# Nanobody substitutions at the TcmI interface

Target, tetracenomycin polyketide synthesis protein TcmI from Thermomonosporaceae: MSRTLIVAKMDRDNADEVKRIFAESDNSELPHLLGVRERRLYRFHDLYFHSIESDESLAAPLAEVRENPLWIDINSRLSGLISAYDPQTWRSPRDAMAEEFYLWRPSR

Starting nanobody (VHH): QVQLVESGGGLVQPGRSLRLSCAASGYIGSKPNMAWYRQAPGKQRELVASILRRDKIDYADSVKGRFTISRDNGKNTVYLQMNSLKPEDTAVYYCNVLFGWYWGQGTQVTVSS

Computed backbone of the complex, before any changes:
Amino acid sequence: MSRTLIVAKMDRDNADEVKRIFAESDNSELPHLLGVRERRLYRFHDLYFHSIESDESLAAPLAEVRENPLWIDINSRLSGLISAYDPQTWRSPRDAMAEEFYLWRPSR
Amino acid sequence: QVQLVESGGGLVQPGRSLRLSCAASGYIGSKPNMAWYRQAPGKQRELVASILRRDKIDYADSVKGRFTISRDNGKNTVYLQMNSLKPEDTAVYYCNVLFGWYWGQGTQVTVSS
Repeated sequence: MSRTLIVAKMDRDNADEVKRIFAESDNSELPHLLGVRERRLYRFHDLYFHSIESDESLAAPLAEVRENPLWIDINSRLSGLISAYDPQTWRSPRDAMAEEFYLWRPSR
Repeated sequence: QVQLVESGGGLVQPGRSLRLSCAASGYIGSKPNMAWYRQAPGKQRELVASILRRDKIDYADSVKGRFTISRDNGKNTVYLQMNSLKPEDTAVYYCNVLFGWYWGQGTQVTVSS
């Protein structure tokens, strides 16, 4: 089980459209192809947070869907609604992924 | 397979103009985000200009007023018109689409006397 947190910029007023785009994409086979178990989208001022829980790291599944129209379409549809947190340091989608620097769980 | 090919680079004198083109082949969706980046020797790659869905455009401060990004969605091509070129604009210029998932090979722009 793996968790990815994506951080970006989003105008607050874009949240409903972004929600619709993900709802449509999540009704396709794309989340299955990526092994996504859970998706949560958060808005805070002009910030966008996207938490993904998946079976495995997304690296290999993302490489496999690279030419898949479902993947290309969702990224194209998000264009202009979501943007880099810092465009001057953005060089690849991995630059939007937050670094986990602490994890705690109860023993049980 | 998505492929991006830049063209239009070269050696020019300060104050001159160049126009870069980047043609995408393969499926890239409808009105994807497209952008130009550049990398000078010893520096990190930096954003020059981007054009997003609904033609939302952004420029680096260093090129505002001199460079213009545009696109032809019918040809899946993005352009960078570079006017009033300075030695500081010397770099390899790269195009990308879809938030940096796909990059071109780059084209060299050299501004020198």

The site on TcmI is a largely helical stretch from Leu62 to Leu81, plus the loop-rich segment running on to Pro93. The nanobody's CDR1 lies along target residues 69 to 79, CDR2 sits near Gly80, and CDR3 reaches from Leu62 and Arg66 to Trp90. Its framework meets target Glu67, Pro87, Trp90 and Arg91. Numbering is sequential along each chain, not by an antibody scheme.

All structures and outcomes here are computed predictions, with no experimental measurement behind them. Each variant carries substitutions in the nanobody and is compared with the reference, the best design up to that point.

## Lysine 31 to asparagine, arginine 54 to proline, leucine 98 to methionine, phenylalanine 99 to leucine

In the starting nanobody, Lys31 grazes target Ser76 and Ser79, and Arg54 forms a salt bridge with Glu17. Leu98 rests on the target's Asn75 and Ser76, while Phe99 lies against its Leu78 and Ser79 and makes a backbone hydrogen bond to Trp90.

Predicted binding is stronger, and this variant becomes the reference. Met98 keeps the same partners, Leu99 gives up target Leu78, Asn31 only brushes Ser76, and Pro54 loses the salt bridge. The nanobody's Ile28 and Pro32 now engage target Ser76, and its Trp101 reaches Asn75. The loops may sit more snugly, but no single substitution can be credited.

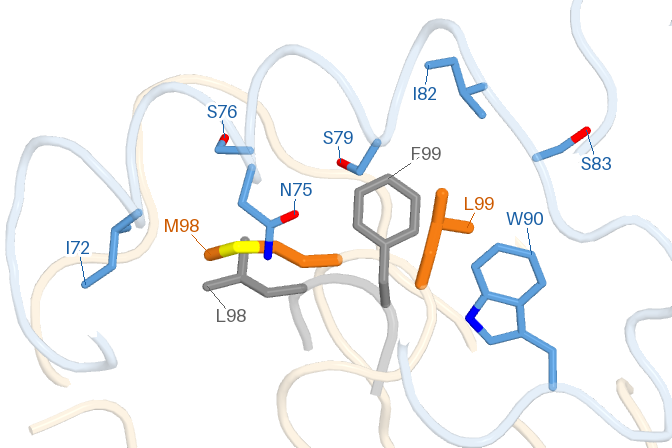
Phenylalanine 99 to leucine and leucine 98 to methionine near target Asn75, Ser79 and Trp90, with old side chains gray, new ones orange and target residues blue. Dashes in these pictures mark polar contacts in a single prediction; the description keeps to bonds found in a majority of the models.

## Leucine 52 to asparagine

Leu52, in CDR2, rests on target Gly80.

The variant ranks better and takes over as the reference. Asn52 keeps that contact, and nanobody Leu99 gains target Ile82, though Ile28 loses its hydrogen bond to Ser76. The contacts offer no clear explanation; perhaps a polar group suits the exposed backbone around the glycine.

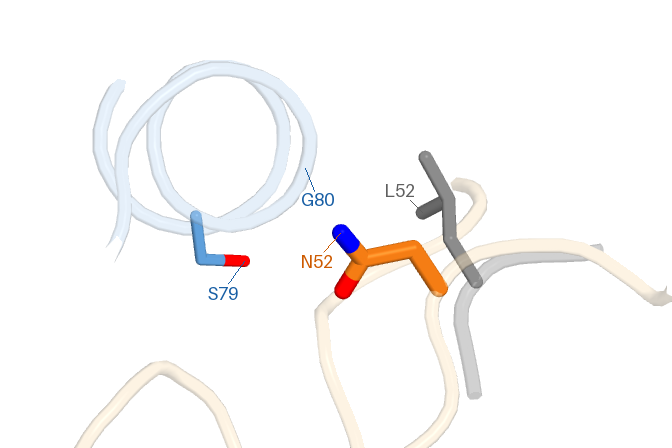
Leucine 52 to asparagine beside target Ser79 and Gly80.

## Glycine 29 to serine, lysine 56 to serine, aspartate 58 to asparagine, leucine 99 to asparagine

Gly29 skims target Ile72, Asp73 and Ser76, while Lys56 and Asp58 have no stable partners. Leu99 sits against target Ser79 and Ile82, its backbone bonded to Trp90.

This combination falls far behind in the prediction. Ser29 and Asn99 add hydrogen bonds to target Ser76 and Ile82 respectively, but position 99 loses its packing, and nanobody Tyr27 slips from target Pro69, Ile72 and Asp73. The new polar contacts probably fail to repay those losses.

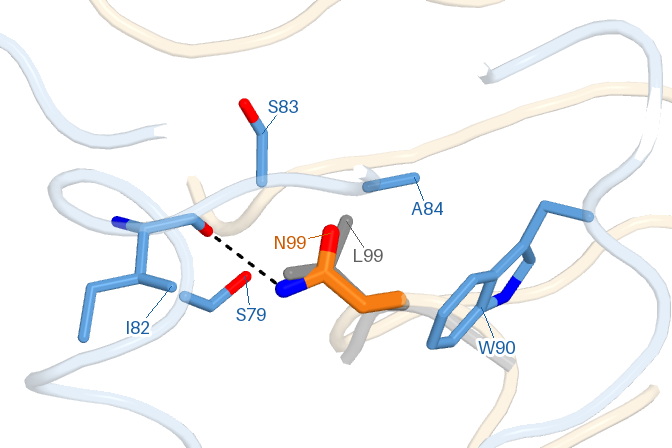
Leucine 99 to asparagine among target Ser79, Ile82 and Trp90.

## Asparagine 52 to tyrosine

The short amide side chain of Asn52 contacts target Gly80.

Predicted binding is improved, making this the new reference. Tyr52 still covers Gly80, extends to target Ser83 and hydrogen-bonds to the backbone of Ala84. Its ring probably supplies both a packing surface and the reach to bring a hydroxyl to that loop.

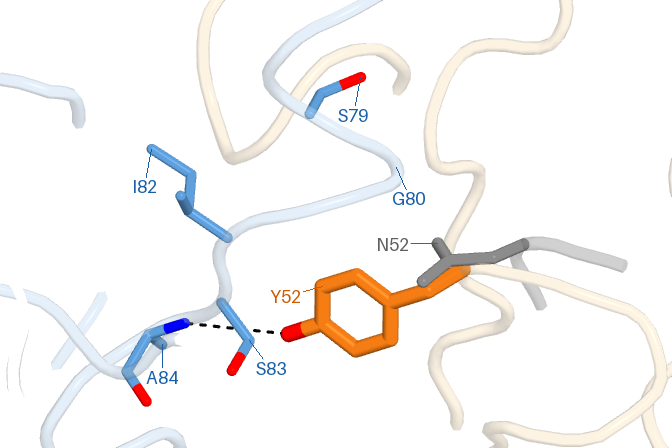
Asparagine 52 to tyrosine with target Gly80, Ser83 and Ala84.

## Asparagine 31 to glutamine, tyrosine 52 to phenylalanine, lysine 56 to arginine, tyrosine 102 to isoleucine

Asn31 and Lys56 lightly touch target Ser76 and Ser83 respectively. Tyr52 spans target Gly80, Ser83 and Ala84, while Tyr102 lies against Arg66 and hydrogen-bonds to its backbone.

Predicted binding is much weaker, and the nanobody cannot be placed reliably. Removing both hydrogen-bonding tyrosines is a plausible cause, though this variant cannot separate the substitutions.

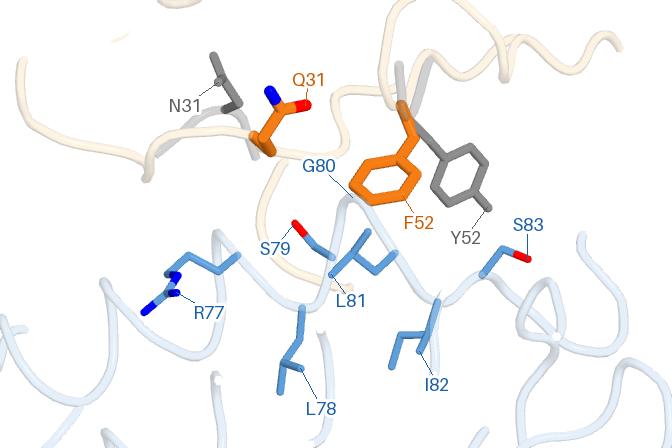
Tyrosine 52 to phenylalanine and asparagine 31 to glutamine, laid onto the reference pose near target Ser79, Gly80 and Ser83.

## Serine 30 to isoleucine, asparagine 33 to serine, leucine 99 to phenylalanine, tryptophan 101 to glycine

Ser30 and Asn33 make backbone hydrogen bonds to target Ser76 and Ser79 respectively. Leu99 contacts target Ser79 and Trp90. Trp101 nestles among the target's Leu62, Trp71, Asn75 and Pro93, with a backbone bond to Arg66.

The variant ranks far worse. Ser33 bonds more extensively to target Ser79, but Ile30 loses its bond, Phe99 leaves target Trp90 for the Asn75 to Ile82 stretch, and Gly101 keeps only its backbone link. Emptying the tryptophan's largely hydrophobic niche likely contributes.

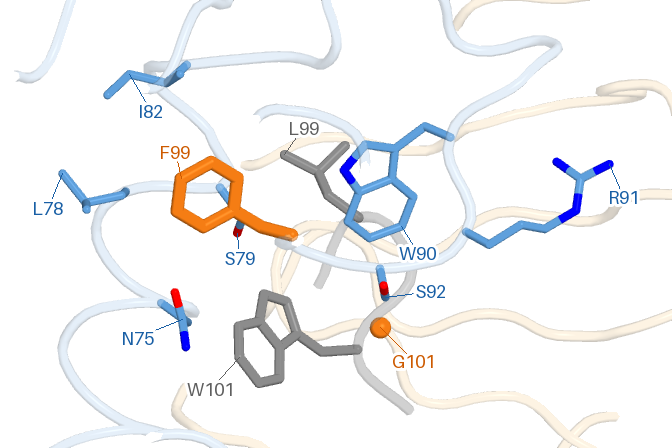
Leucine 99 to phenylalanine and tryptophan 101 to glycine near target Asn75, Ser79 and Trp90.

## Tyrosine 102 to asparagine

Tyr102, in CDR3, both leans on target Arg66 and bonds to its backbone.

This substitution alone is predicted to be very harmful, leaving no dependable pose. Asparagine can form hydrogen bonds, but probably lacks the length and broad face needed to engage the arginine in both ways.

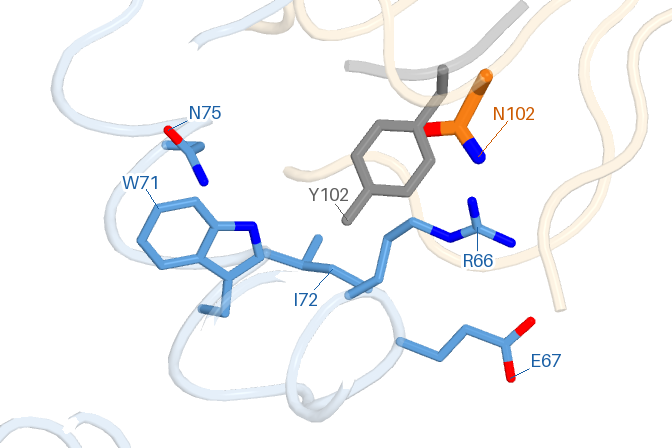
Tyrosine 102 to asparagine near target Arg66 and Glu67.

## Tyrosine 27 to phenylalanine, tyrosine 52 to aspartate, lysine 56 to histidine, leucine 99 to isoleucine

Tyr27 covers target Pro69, Ile72 and Asp73, hydrogen-bonding to the last. Tyr52 holds the target's Gly80, Ser83 and Ala84, Lys56 grazes Ser83, and Leu99 meets Ser79 and Trp90.

Predicted binding is sharply reduced. Phe27 loses target Pro69 and the hydrogen bond, Asp52 only skims Ser79, and His56 has no lasting contact. Ile99 touches target Trp90 but no longer bonds to it. The cost may be spread over several of these losses.

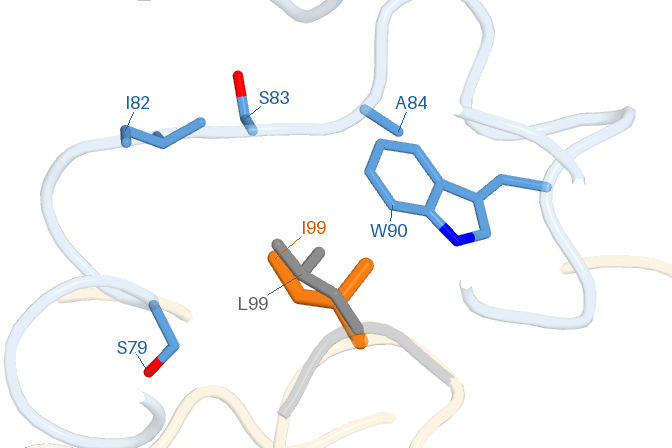
Leucine 99 to isoleucine near target Ser79, Ile82 and Trp90.

## Serine 30 to threonine, proline 32 to arginine, leucine 99 to tryptophan, glycine 100 to methionine

Ser30 and Pro32 both engage target Ser76. Leu99 lies against target Ser79 and Trp90, and Gly100 passes lightly over Arg91, Ser92 and Pro93.

The set ranks much worse, with no trustworthy placement. Every replacement is larger than the original, so crowding is a reasonable guess.

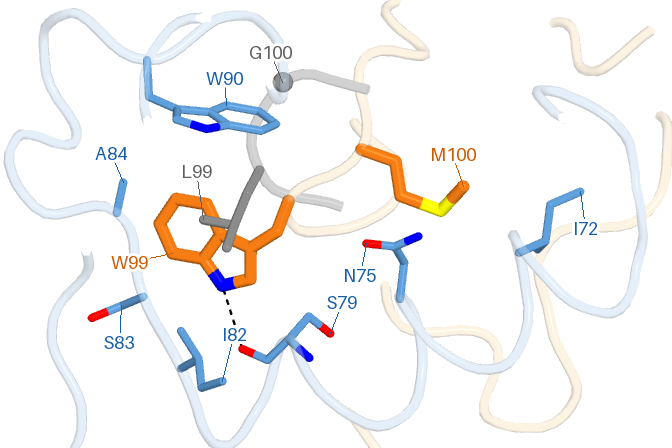
Leucine 99 to tryptophan and glycine 100 to methionine near target Asn75, Ser79 and Trp90.

## Tyrosine 27 to aspartate, glycine 29 to tyrosine, serine 30 to tyrosine, tyrosine 102 to leucine

Tyr27, Gly29 and Ser30 line the target helix from Pro69 to Ser76, and Tyr102 holds target Arg66.

Predicted binding is far weaker, and the pose is uncertain. Losing Tyr102 might suffice, as it does with asparagine. Asp27 could also repel target Asp73, and the new rings may crowd the helix.

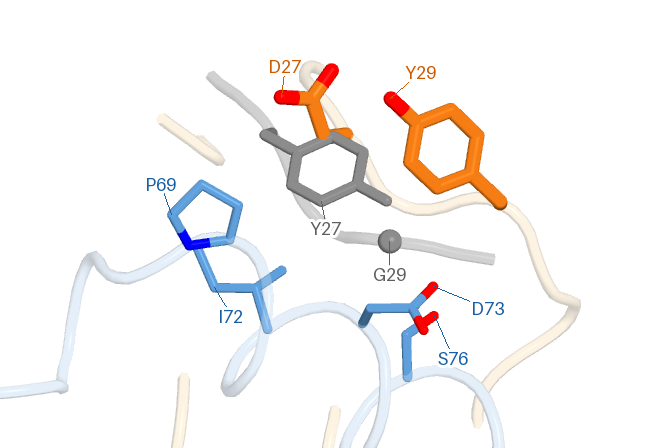
Tyrosine 27 to aspartate and glycine 29 to tyrosine beside target Pro69, Ile72, Asp73 and Ser76.

## Tyrosine 27 to methionine, proline 32 to leucine, arginine 53 to lysine, glycine 100 to tyrosine

Tyr27 sits on target Pro69, Ile72 and Asp73, and Pro32 on Ser76. Arg53 hydrogen-bonds to the target's Gly80 backbone, while Gly100 skims its residues 91 to 93.

The variant comes out well behind in the prediction, and the pose shifts. Tyr100 gains contacts with target Ile72, Asn75 and Ser76, and Leu32 stays on Ser76. However, Met27 and Lys53 make only glancing contact, and the nanobody's N-terminus leaves target Glu67. The new ring may be accommodated only by displacing the binder.

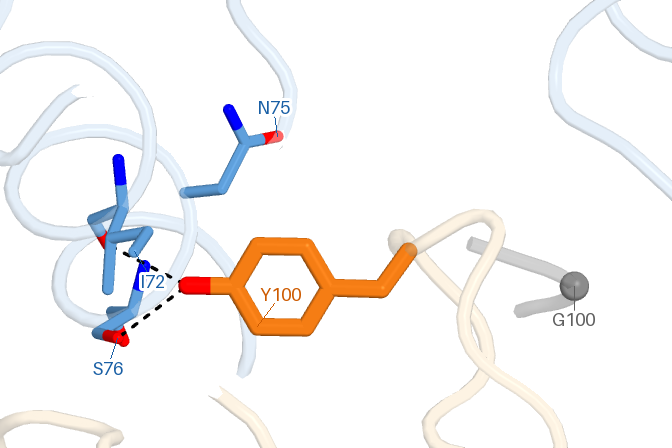
Glycine 100 to tyrosine near target Ile72, Asn75 and Ser76, with the old binder laid onto the new pose.

## Methionine 98 to asparagine

Met98 lies across Asn75 and Ser76 on the target helix.

The substitution is predicted to be strongly harmful. Asn98 trades target Asn75 for Ser79, to which it hydrogen-bonds. Meanwhile nanobody Pro32, Tyr37 and Tyr52 lose contacts with target Ser76, Trp90 and Ser83 respectively. Despite its polar surroundings, this position seems to need a nonpolar filler to keep the interface aligned.

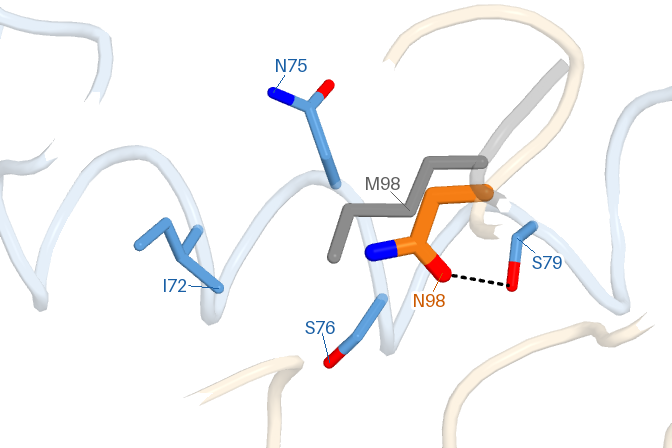
Methionine 98 to asparagine against target Asn75, Ser76 and Ser79.

## Tryptophan 101 to threonine

The Trp101 ring contacts target Leu62, Trp71, Asn75 and Pro93, and its backbone bonds to Arg66.

Predicted binding is reduced. Thr101 retains the backbone bond but packs only against target Trp71, and some framework contacts with Glu67 and Arg91 disappear. Threonine is probably too small to fill the niche.

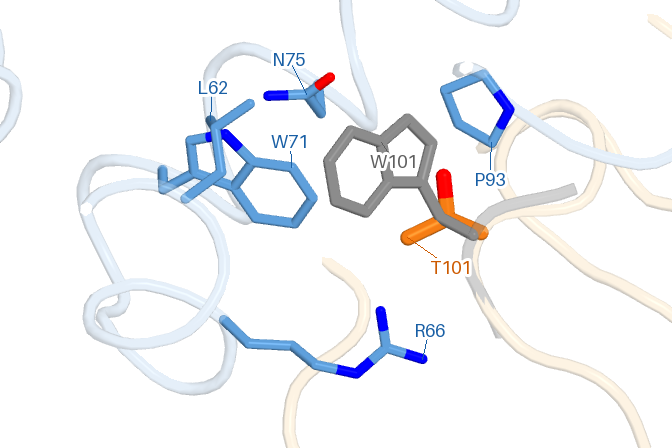
Tryptophan 101 to threonine among target Leu62, Arg66, Trp71, Asn75 and Pro93.

## Tryptophan 101 to serine

The reference again has Trp101 between target Leu62, Trp71, Asn75 and Pro93.

This variant ranks worse. Ser101 keeps the backbone bond to target Arg66 and adds a hydrogen bond to Asn75, but the packing is gone. A small polar contact apparently cannot replace the buried ring surface.

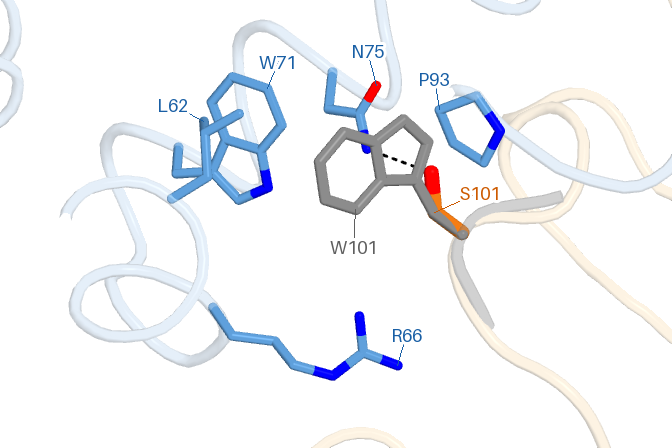
Tryptophan 101 to serine among target Leu62, Arg66, Trp71, Asn75 and Pro93.

## Tyrosine 27 to glycine, glycine 29 to leucine, proline 32 to glutamate, tyrosine 102 to methionine

Tyr27 and Gly29 face target Ile72 and Asp73, Pro32 rests on Ser76, and Tyr102 engages Arg66.

Predicted binding is greatly reduced, and no credible pose emerges. The shares of blame are unknown, but this again fits a need for Tyr102, whose ring and hydroxyl methionine lacks.

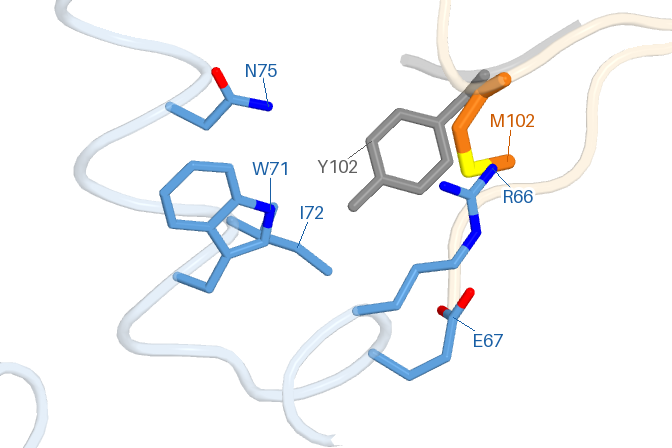
Tyrosine 102 to methionine, laid onto the reference pose near target Arg66 and Glu67.

## Tyrosine 52 to phenylalanine

Tyr52 lies on target Gly80 and Ser83 and bonds to the Ala84 backbone. This substitution removes only its hydroxyl.

The variant lands far behind in the prediction. Phe52 keeps target Gly80 but loses Ser83 and Ala84, suggesting that the hydroxyl secures the ring against the loop.

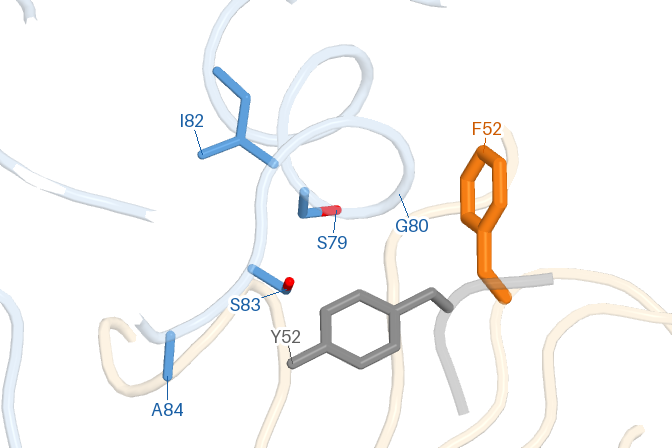
Tyrosine 52 to phenylalanine with target Gly80, Ser83 and Ala84.

## Tyrosine 52 to aspartate

Here a short acidic side chain replaces the tyrosine that bridges target Gly80, Ser83 and Ala84.

Predicted binding is much weaker. Asp52 merely brushes target Ser79 and Gly80. It seems too short to reach Ala84 and, when charged, cannot donate a hydrogen bond to a backbone carbonyl.

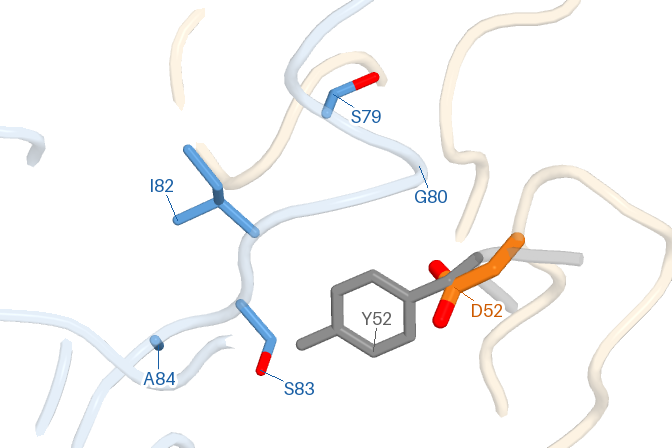
Tyrosine 52 to aspartate with target Ser79, Gly80 and Ala84.

## Proline 32 to tryptophan

Pro32, in CDR1, sits against target Ser76.

The substitution is predicted to be highly harmful. Trp32 only grazes target Ser76 and Ser79. Nanobody Tyr52 loses its bond to target Ala84, Leu99 leaves Ser79, and Trp101 leaves Asn75. Added bulk, or the loss of proline's rigidity, probably unsettles the neighboring loops.

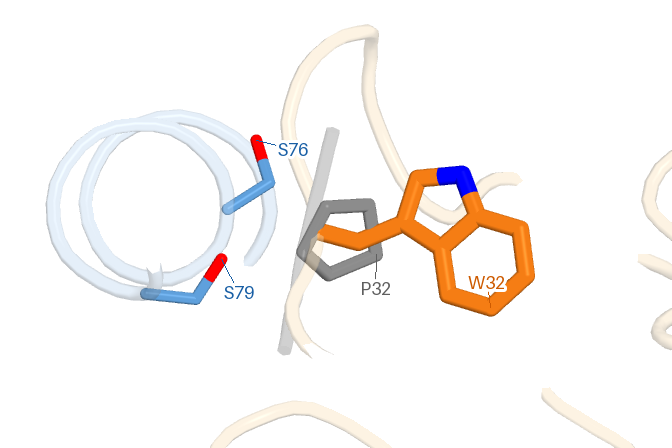
Proline 32 to tryptophan beside target Ser76 and Ser79.

## The resulting design

The best design carries lysine 31 to asparagine, leucine 52 to tyrosine (by way of asparagine), arginine 54 to proline, leucine 98 to methionine and phenylalanine 99 to leucine. It ranks far better than the start, and its interface is predicted with confidence.

Final nanobody: QVQLVESGGGLVQPGRSLRLSCAASGYIGSNPNMAWYRQAPGKQRELVASIYRPDKIDYADSVKGRFTISRDNGKNTVYLQMNSLKPEDTAVYYCNVMLGWYWGQGTQVTVSS

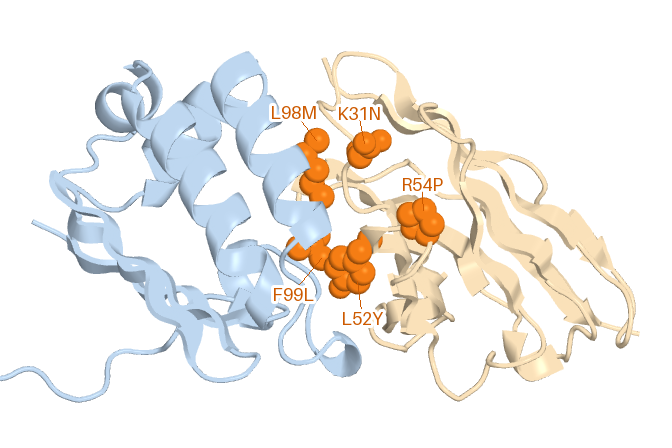
The whole final complex, with the target pale blue, the binder pale orange and side chains that differ from the start as orange spheres.

## What TcmI wants from a binder

The predictions favor tyrosines that both pack and hydrogen-bond: binder position 52 against target Gly80, Ser83 and Ala84, and position 102 against Arg66. They also favor a large ring at 101 beside target Leu62, Trp71 and Pro93, a nonpolar side chain such as methionine at 98, and compact proline at 32 against target Ser76.

Binder Tyr27, on target Pro69, Ile72 and Asp73, and Leu99, on Ser79 and Trp90, also appear favored, although neither position is tested alone. The same caution applies to keeping binder positions 29, 30 and 100 small. Framework contacts with target Glu67, Trp90 and Arg91 complete the modelled interface.

The predictions argue against removing the hydroxyl at binder position 52, adding bulk at 32, or trading packing at 98, 101 or 102 for a short polar side chain, even one that gains a hydrogen bond.